# Nanobody contacts with the bacterial protein EthD

## The target surface

The binder covers a largely hydrophobic patch of helix and strand, bordered by polar residues, on the bacterial ethyl tert-butyl ether degradation protein EthD. Every structure and binding outcome described here comes from computation rather than measurement.

Target sequence: MVKISILYPNSKGSRFDLSYYSQTHMPMAIDLLGTHTGFKGVSVEHGLGGATPGTEATYVAMCHYHFDAVESFMAAFTPHAAILQNDMQNYTDIEPVIQVNEVLISR

Starting nanobody: QVQLQESGGGLVQAGDSLRLSCAASGRTDEIKSMGWFRQAPGKEREFVAGIRLRSGSTHYADFVKGRFTISRDNVKNTVYLQMNSLKPEDTAVYYCAASVFTLKYWNEYLVAYWGQGTQVTVSS

Folding the sequences together gives this model.
């Protein structure tokens, strides 16, 4: 089980349209990627703040795709990469950080 | 799909230069970055250099130390790796790689397409 994290760093002057991201972009991505048998789920998060009171979240938004293997994620994503990546300009000017994770514990 | 074809490998002497080429064909509009990995016998494949196709920005592994330069020709859908001051430890199979992401930190997990590899052998 792997988790592919797409993280949008919080920075001054950056644009992030949370409504479009959560209501248009991510539902489209889920519909496109969710047809692959390796797809196990996704979470989409809005950063609320840092651990210290009054501190800003490190990431304004993020999503985590859950797949059975990295190869499954790449197979699901690659055919739709142009559509999904070209849609990013509709909600953000932030370059996301992408991290591949092995899931060690999940409930 | 995208196909990657490497060329330019060979046998050279220490201190020599080689230029590797990688031509991309097929649905090349979906790839955002290209780069090179290498694998010596008995070792894991390691990142060498990468380039973002739209911006032209480049990233290099620390062991390159200015000896290698990656460049692109977007008209030909080709990237090049100019390898100067070659050392015996540069002996490896060099693989072209393409990603659908604009990668800051190259890792092989996010490579969408691989070439078949071209051998570079540097004798002392």
């Amino acid at each position: 089980m792997v988790k592919i994290s797409i993280l949008y760093p919080n920075s001054k002057g950056s644009r992030f349209d949370l409504s479009y991201y959560s209501q248009t972009h991510m539902p489209m991505a889920i519909d496109l990627l969710g047809t692959h048998t390796g797809f196990k789920g996704v979470s989409v998060e809005h950063g609320l703040g840092g651990a210290t009171p009054g501190t800003e979240a490190t990431y304004v938004a993020m999503c985590h795709y859950h797949f059975d293997a990295v190869e499954s994620f790449m197979a699901a994503f690659t055919p739709h990469a142009a559509i999904l990546q070209n849609d990013m300009q509709n909600y953000t000017d932030i370059e996301p950080v992408i991290q591949v994770n092995e899931v060690l514990i999940s409930r | 799909q995208v196909q990657l074809q490497e060329s330019g490998g060979g046998l050279v002497q220490a201190g020599d230069s080689l230029r590797l080429s990688c031509a991309a064909s097929g649905r090349t509009d979906e790839i955002k970055s290209m780069g090179w990995f290498r694998q010596a016998p008995g070792k894991e494949r390691e990142f060498v250099a990468g380039i973002r196709l739209r911006s032209g920005s480049t990233h290099y592994a620390d062991f390159v130390k200015g000896r290698f330069t990656i460049s692109r020709d977007n008209v030909k859908n080709t990237v090049y790796l100019q390898m100067n001051s070659l050392k015996p430890e540069d002996t490896a199979v060099y693989y072209c790689a393409a990603s659908v992401f604009t990668l800051k930190y190259w890792n092989e997990y996010l490579v969408a397409y691989w070439g078949q590899g071209t051998q570079v052998t540097v004798s002392s």

Numbering is sequential along each chain and follows no antibody scheme. Each trial modifies the template, meaning the best design so far, and is compared with it. Changes always refer to the binder.

## CDR3 and the hydrophobic patch

With V100P + F101P, the binder is predicted to engage the target less readily. In the template's CDR3, V100 rests against target F77 and A81 and forms a backbone hydrogen bond to Q85, while F101 sits among target F73, M74, F77 and I98. The variant cannot be placed reliably. The prolines remove an aromatic ring and restrict the backbone, either of which could be responsible.

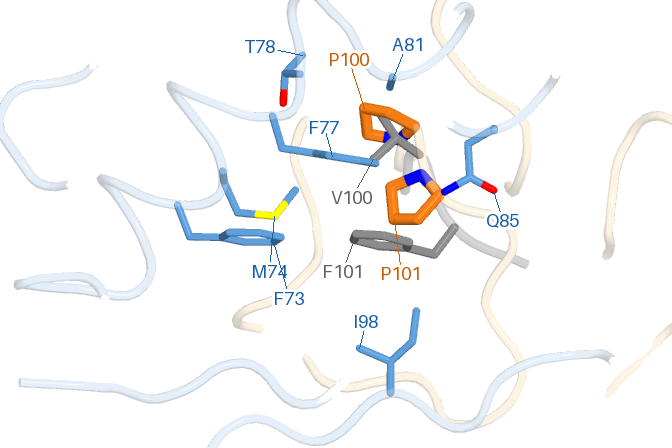
V100P + F101P is shown near target F73, F77, A81 and Q85, with old side chains gray, new ones orange and target residues blue. Each close-up shows one of several predicted models, with close polar atoms joined by dashes; a bond that most other predictions lack is treated as absent in the text.

The computed affinity of L110H comes out behind the template's. Binder L110 lies against I98 and V100 on a target strand. No dependable pose emerges with histidine, whose polar ring plausibly suits these aliphatic neighbors less well.

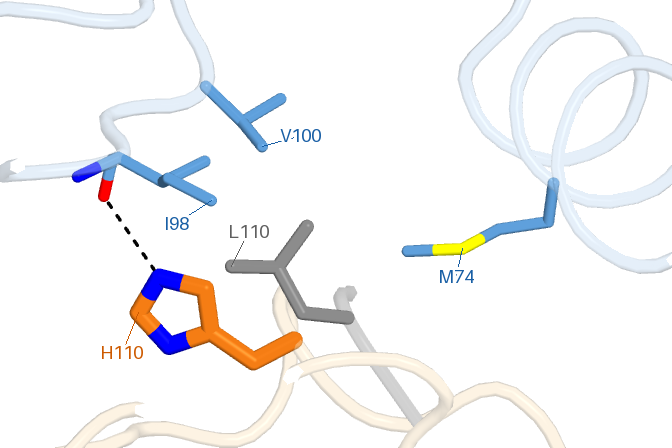
L110H is shown with target M74, I98 and V100.

V100I is expected to give a weaker binder than the template. Isoleucine adds just one methylene to the valine that meets target F77 and A81, yet the binding geometry becomes uncertain. Side-chain shape may matter here, beyond hydrophobicity alone.

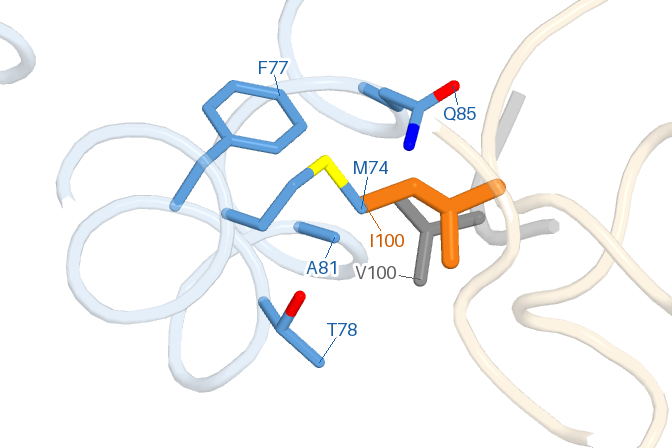
V100I appears beside target F77, A81 and Q85.

Y109W + Y113L makes predicted binding weaker. In CDR3, Y109 contacts target V70 and V100, whereas Y113 only grazes target T78. One ring grows and the other disappears, but their effects cannot be separated, and the new contacts remain unresolved.

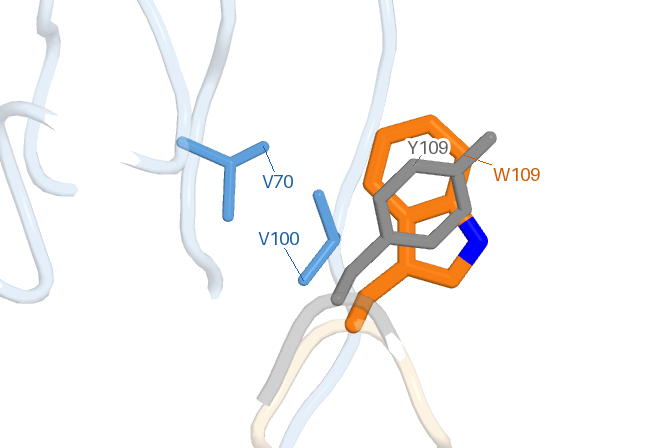
Y109W is shown with target V70 and V100.

Introducing K32T + L110D sharply decreases modelled affinity. Binder K32, in CDR1, merely brushes target Q85 and N86, while L110 covers target I98 and V100. The variant has no trustworthy placement. Burying a carboxylate against that nonpolar strand would probably be costly, although K32T may contribute.

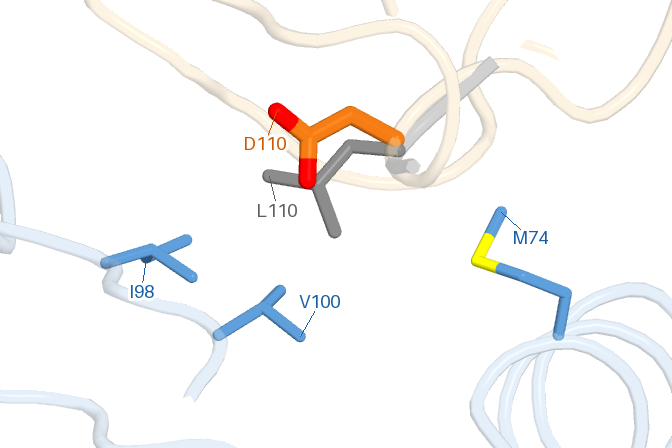
L110D appears beside target M74, I98 and V100.

Carrying Y109V + L110P, the binder is expected to bind less readily. The original pair spans target V70, I98 and V100. Valine has less reach than tyrosine and proline may distort the loop, but the modelled complex is too uncertain to confirm either effect.

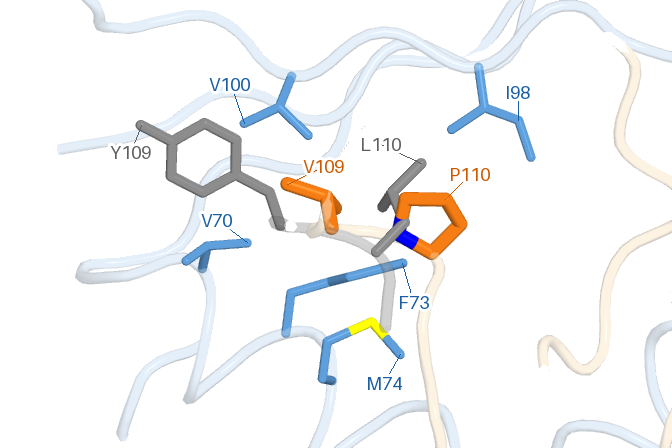
Y109V + L110P is shown with target V70, M74, I98 and V100.

The predicted affinity of F101H + Y109F falls behind the template's, and no clear binding mode emerges. Histidine brings polarity to a position surrounded by target F73, M74, F77 and I98. Phenylalanine removes the hydroxyl from the ring that meets target V70 and V100. The first seems the harsher change, but neither is tested alone.

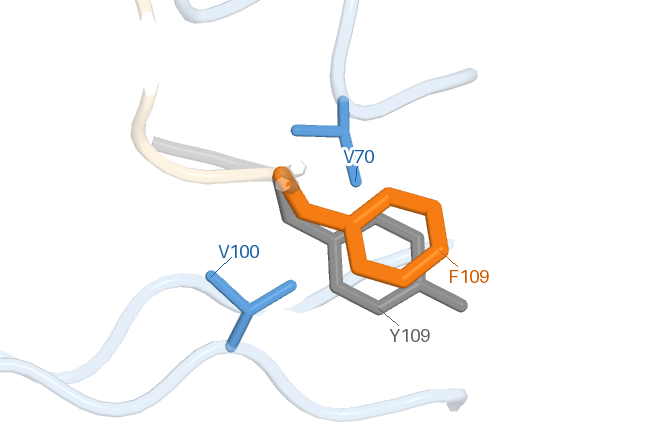
Y109F, laid onto the earlier design's pose, is shown with target V70 and V100.

## CDR1 and CDR3 along the helical face

R27I + F101Y is predicted to be a far weaker binder than the template. Binder R27, in CDR1, has no persistent target contact, so suspicion falls on the hydroxyl added at 101, amid the hydrophobic cluster around target F73 and F77. Without a reliable pose, this remains an inference.

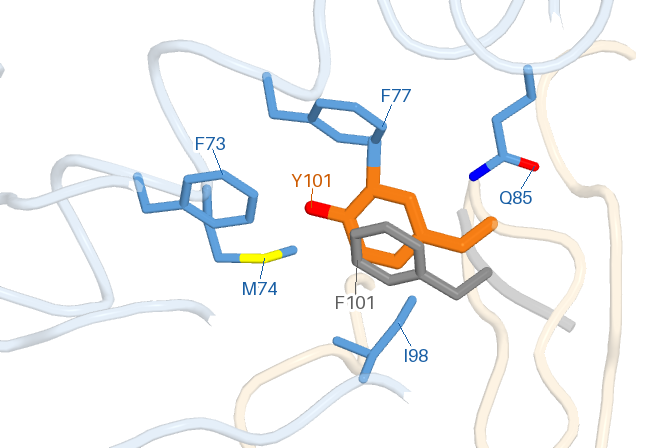
F101Y appears among target F73, M74, F77 and I98.

Y109R makes predicted binding stronger. Tyrosine contacts target V70 and V100, whereas arginine keeps V70 and forms a salt bridge with neighboring E71. Its aliphatic stem and charged tip appear to suit this boundary between nonpolar and acidic surface. Elsewhere, binder K32 now lies against target Q85 and hydrogen-bonds to N86, and binder L110 exchanges target I98 for M74. This variant becomes the template.

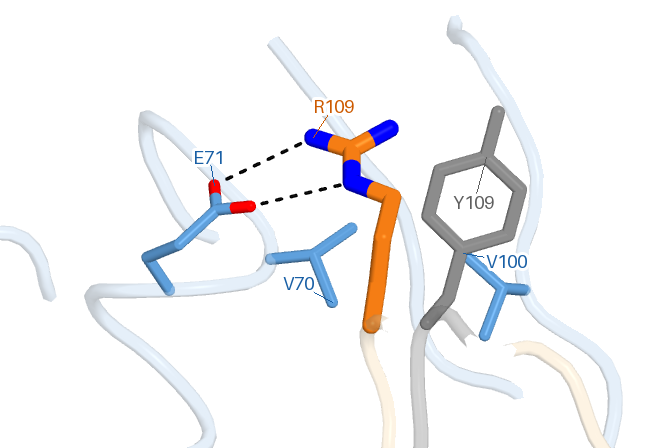
Y109R is shown with target V70, E71 and V100.

Introducing E30S + K32L into CDR1 increases computed affinity. Binder E30 only skims target T78 and A82, whereas the smaller serine settles against A81 and A82. Leucine at 32 retains the contact with target Q85 but gives up the hydrogen bond to N86. Uncharged side chains may fit this helical edge better, though neither change can be credited alone. Both are carried forward.

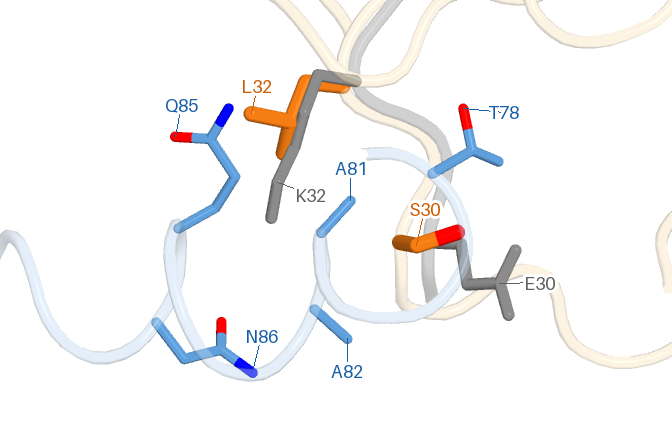
E30S + K32L appears beside target A81, A82, Q85 and N86.

With F101W + N107Y + A112V, the binder is predicted to bind much less readily. Binder N107 has only marginal contact with target V100, as does A112 with target M74 and T78. All three side chains grow, and the variant finds no convincing pose. Tryptophan may overfill the space that F101 occupies, but crowding at the other positions is also possible.

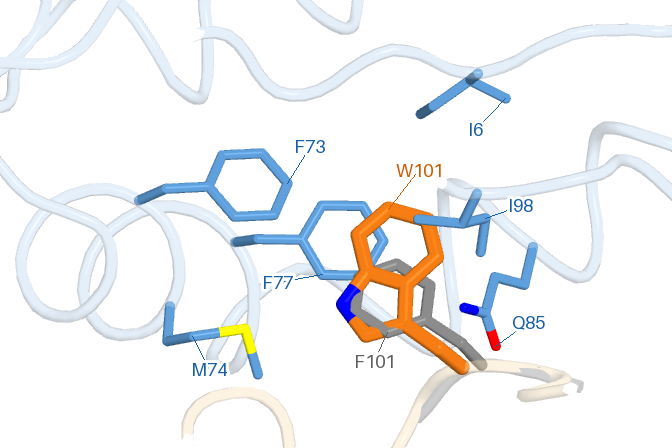
F101W is shown among target I6, F73, M74, F77 and I98.

The modelled affinity of V100D + F101M + R109M comes out far behind the template's. Aspartate keeps valine's contacts and adds a hydrogen bond to target T78, but places a charge beside F77. Binder M101 loses target M74, and M109 retains target V70 without the E71 salt bridge. Binder S55 replaces T102 as a hydrogen-bond partner of target E95, and binder Y113 leaves target T78. The new hydrogen bonds apparently cannot offset these losses.

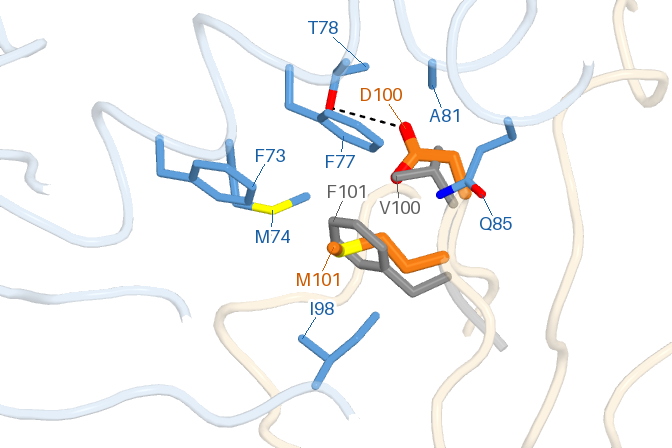
V100D + F101M appears with target M74, F77, T78 and I98.

## The E95 loop and the adjoining patch

L32T + R52Y + L110F is expected to be a much weaker binder than the template. Threonine scarcely reaches target Q85. In CDR2, tyrosine replaces the R52 salt bridge to target E95 with packing and a hydrogen bond, while binder T102 loses its own bond to E95. Phenylalanine at 110 keeps target V100 and trades M74 for V70 and I98. The lost charge pair is a plausible cause, though it is not isolated.

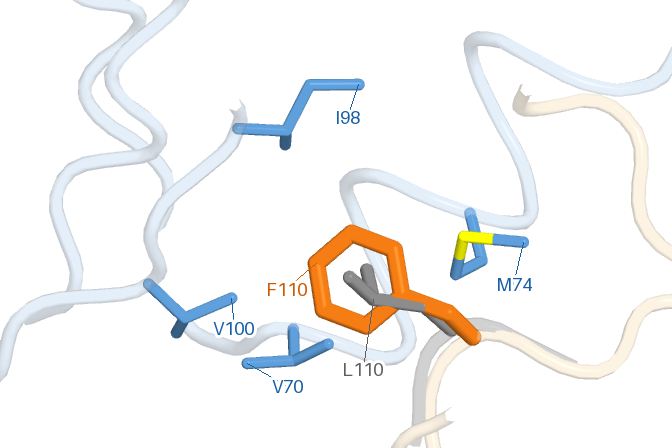
L110F is shown with target V70, M74, I98 and V100.

V100W + R109W makes computed binding far weaker. Binder W100 extends onto target M74 and T78, but binder F101 and Y113 respectively lose those same partners, suggesting that the indole displaces its neighbors. Binder W109 contacts target V70 and V100 but forfeits the salt bridge to E71.

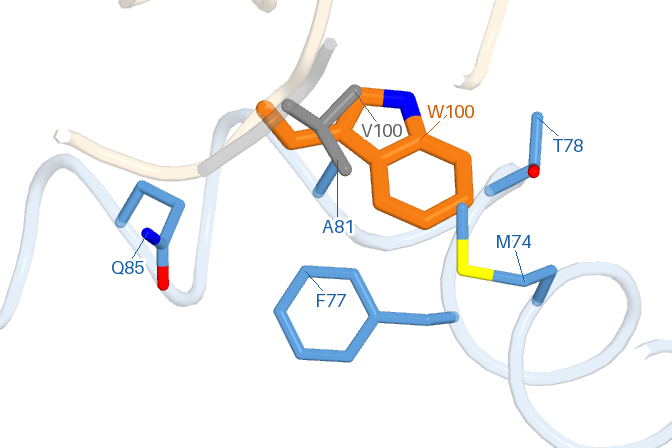
V100W appears beside target M74, F77, T78 and A81.

Introducing T102K + R109Y + Y113S decreases predicted affinity. Despite its complementary charge, lysine loses threonine's hold on target E95, and serine at 113 no longer reaches target T78. Tyrosine at 109 regains target V100 at the expense of E71, reversing a change that is favorable alone. Binder L110 also recovers target I98, while S30 loses target A82.

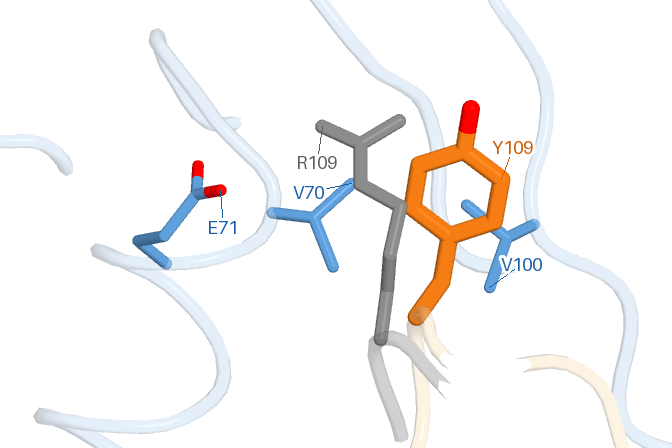
R109Y is shown with target V70, E71 and V100.

With S33A + T102L + V111I, the binder is predicted to bind more readily. Binder position 33 has no stable target contact before or after, and 111 still only brushes target M74. Leucine at 102 stays against target E95 but loses threonine's hydrogen bond. These contacts do not explain the gain. All three changes are retained.

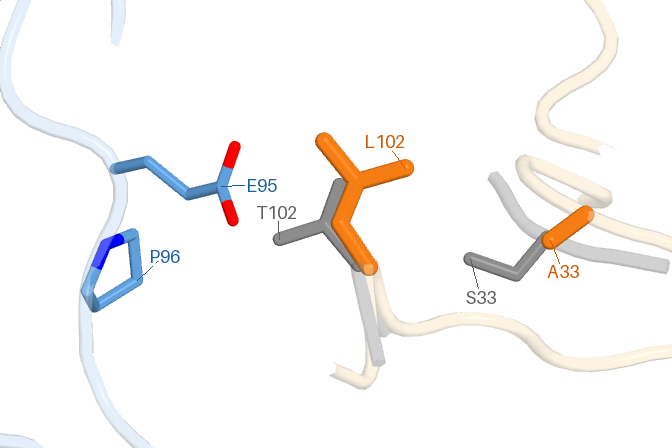
S33A + T102L appears with target E95 and P96.

## The whole interface

The best design carries E30S + K32L + S33A + T102L + Y109R + V111I. It is predicted to bind far better than the starting nanobody, and its interface is modelled with moderate confidence.

Final sequence: QVQLQESGGGLVQAGDSLRLSCAASGRTDSILAMGWFRQAPGKEREFVAGIRLRSGSTHYADFVKGRFTISRDNVKNTVYLQMNSLKPEDTAVYYCAASVFLLKYWNERLIAYWGQGTQVTVSS

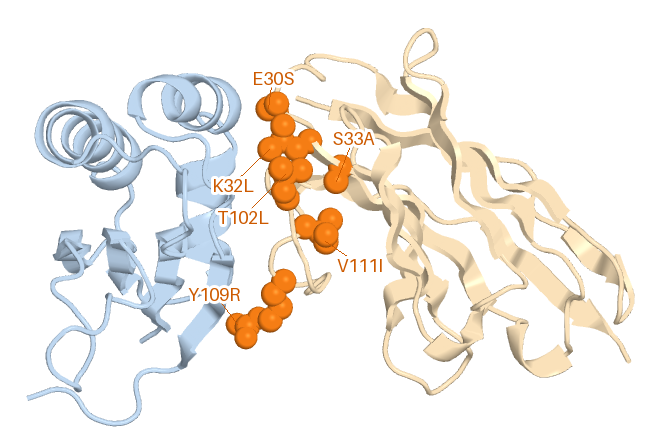
The final complex shows the target in pale blue, the binder in pale orange and side chains that differ from the start as orange spheres.

The predictions favor a closely fitted hydrophobic center in CDR3: valine at 100 against target F77 and A81, phenylalanine at 101 among target F73, M74, F77 and I98, and leucine at 110 against target M74 and V100. Around it, they favor arginines at binder 52 and 109, paired with target E95 and E71, with the clearest evidence for 109. Support for binder S30 and L32 along the helix, L102 beside target E95 and Y113 on target T78 comes only from combined changes.

The same predictions argue against proline, polar or charged groups, and added bulk at binder 100, 101 and 110, and against giving up either salt bridge for more packing.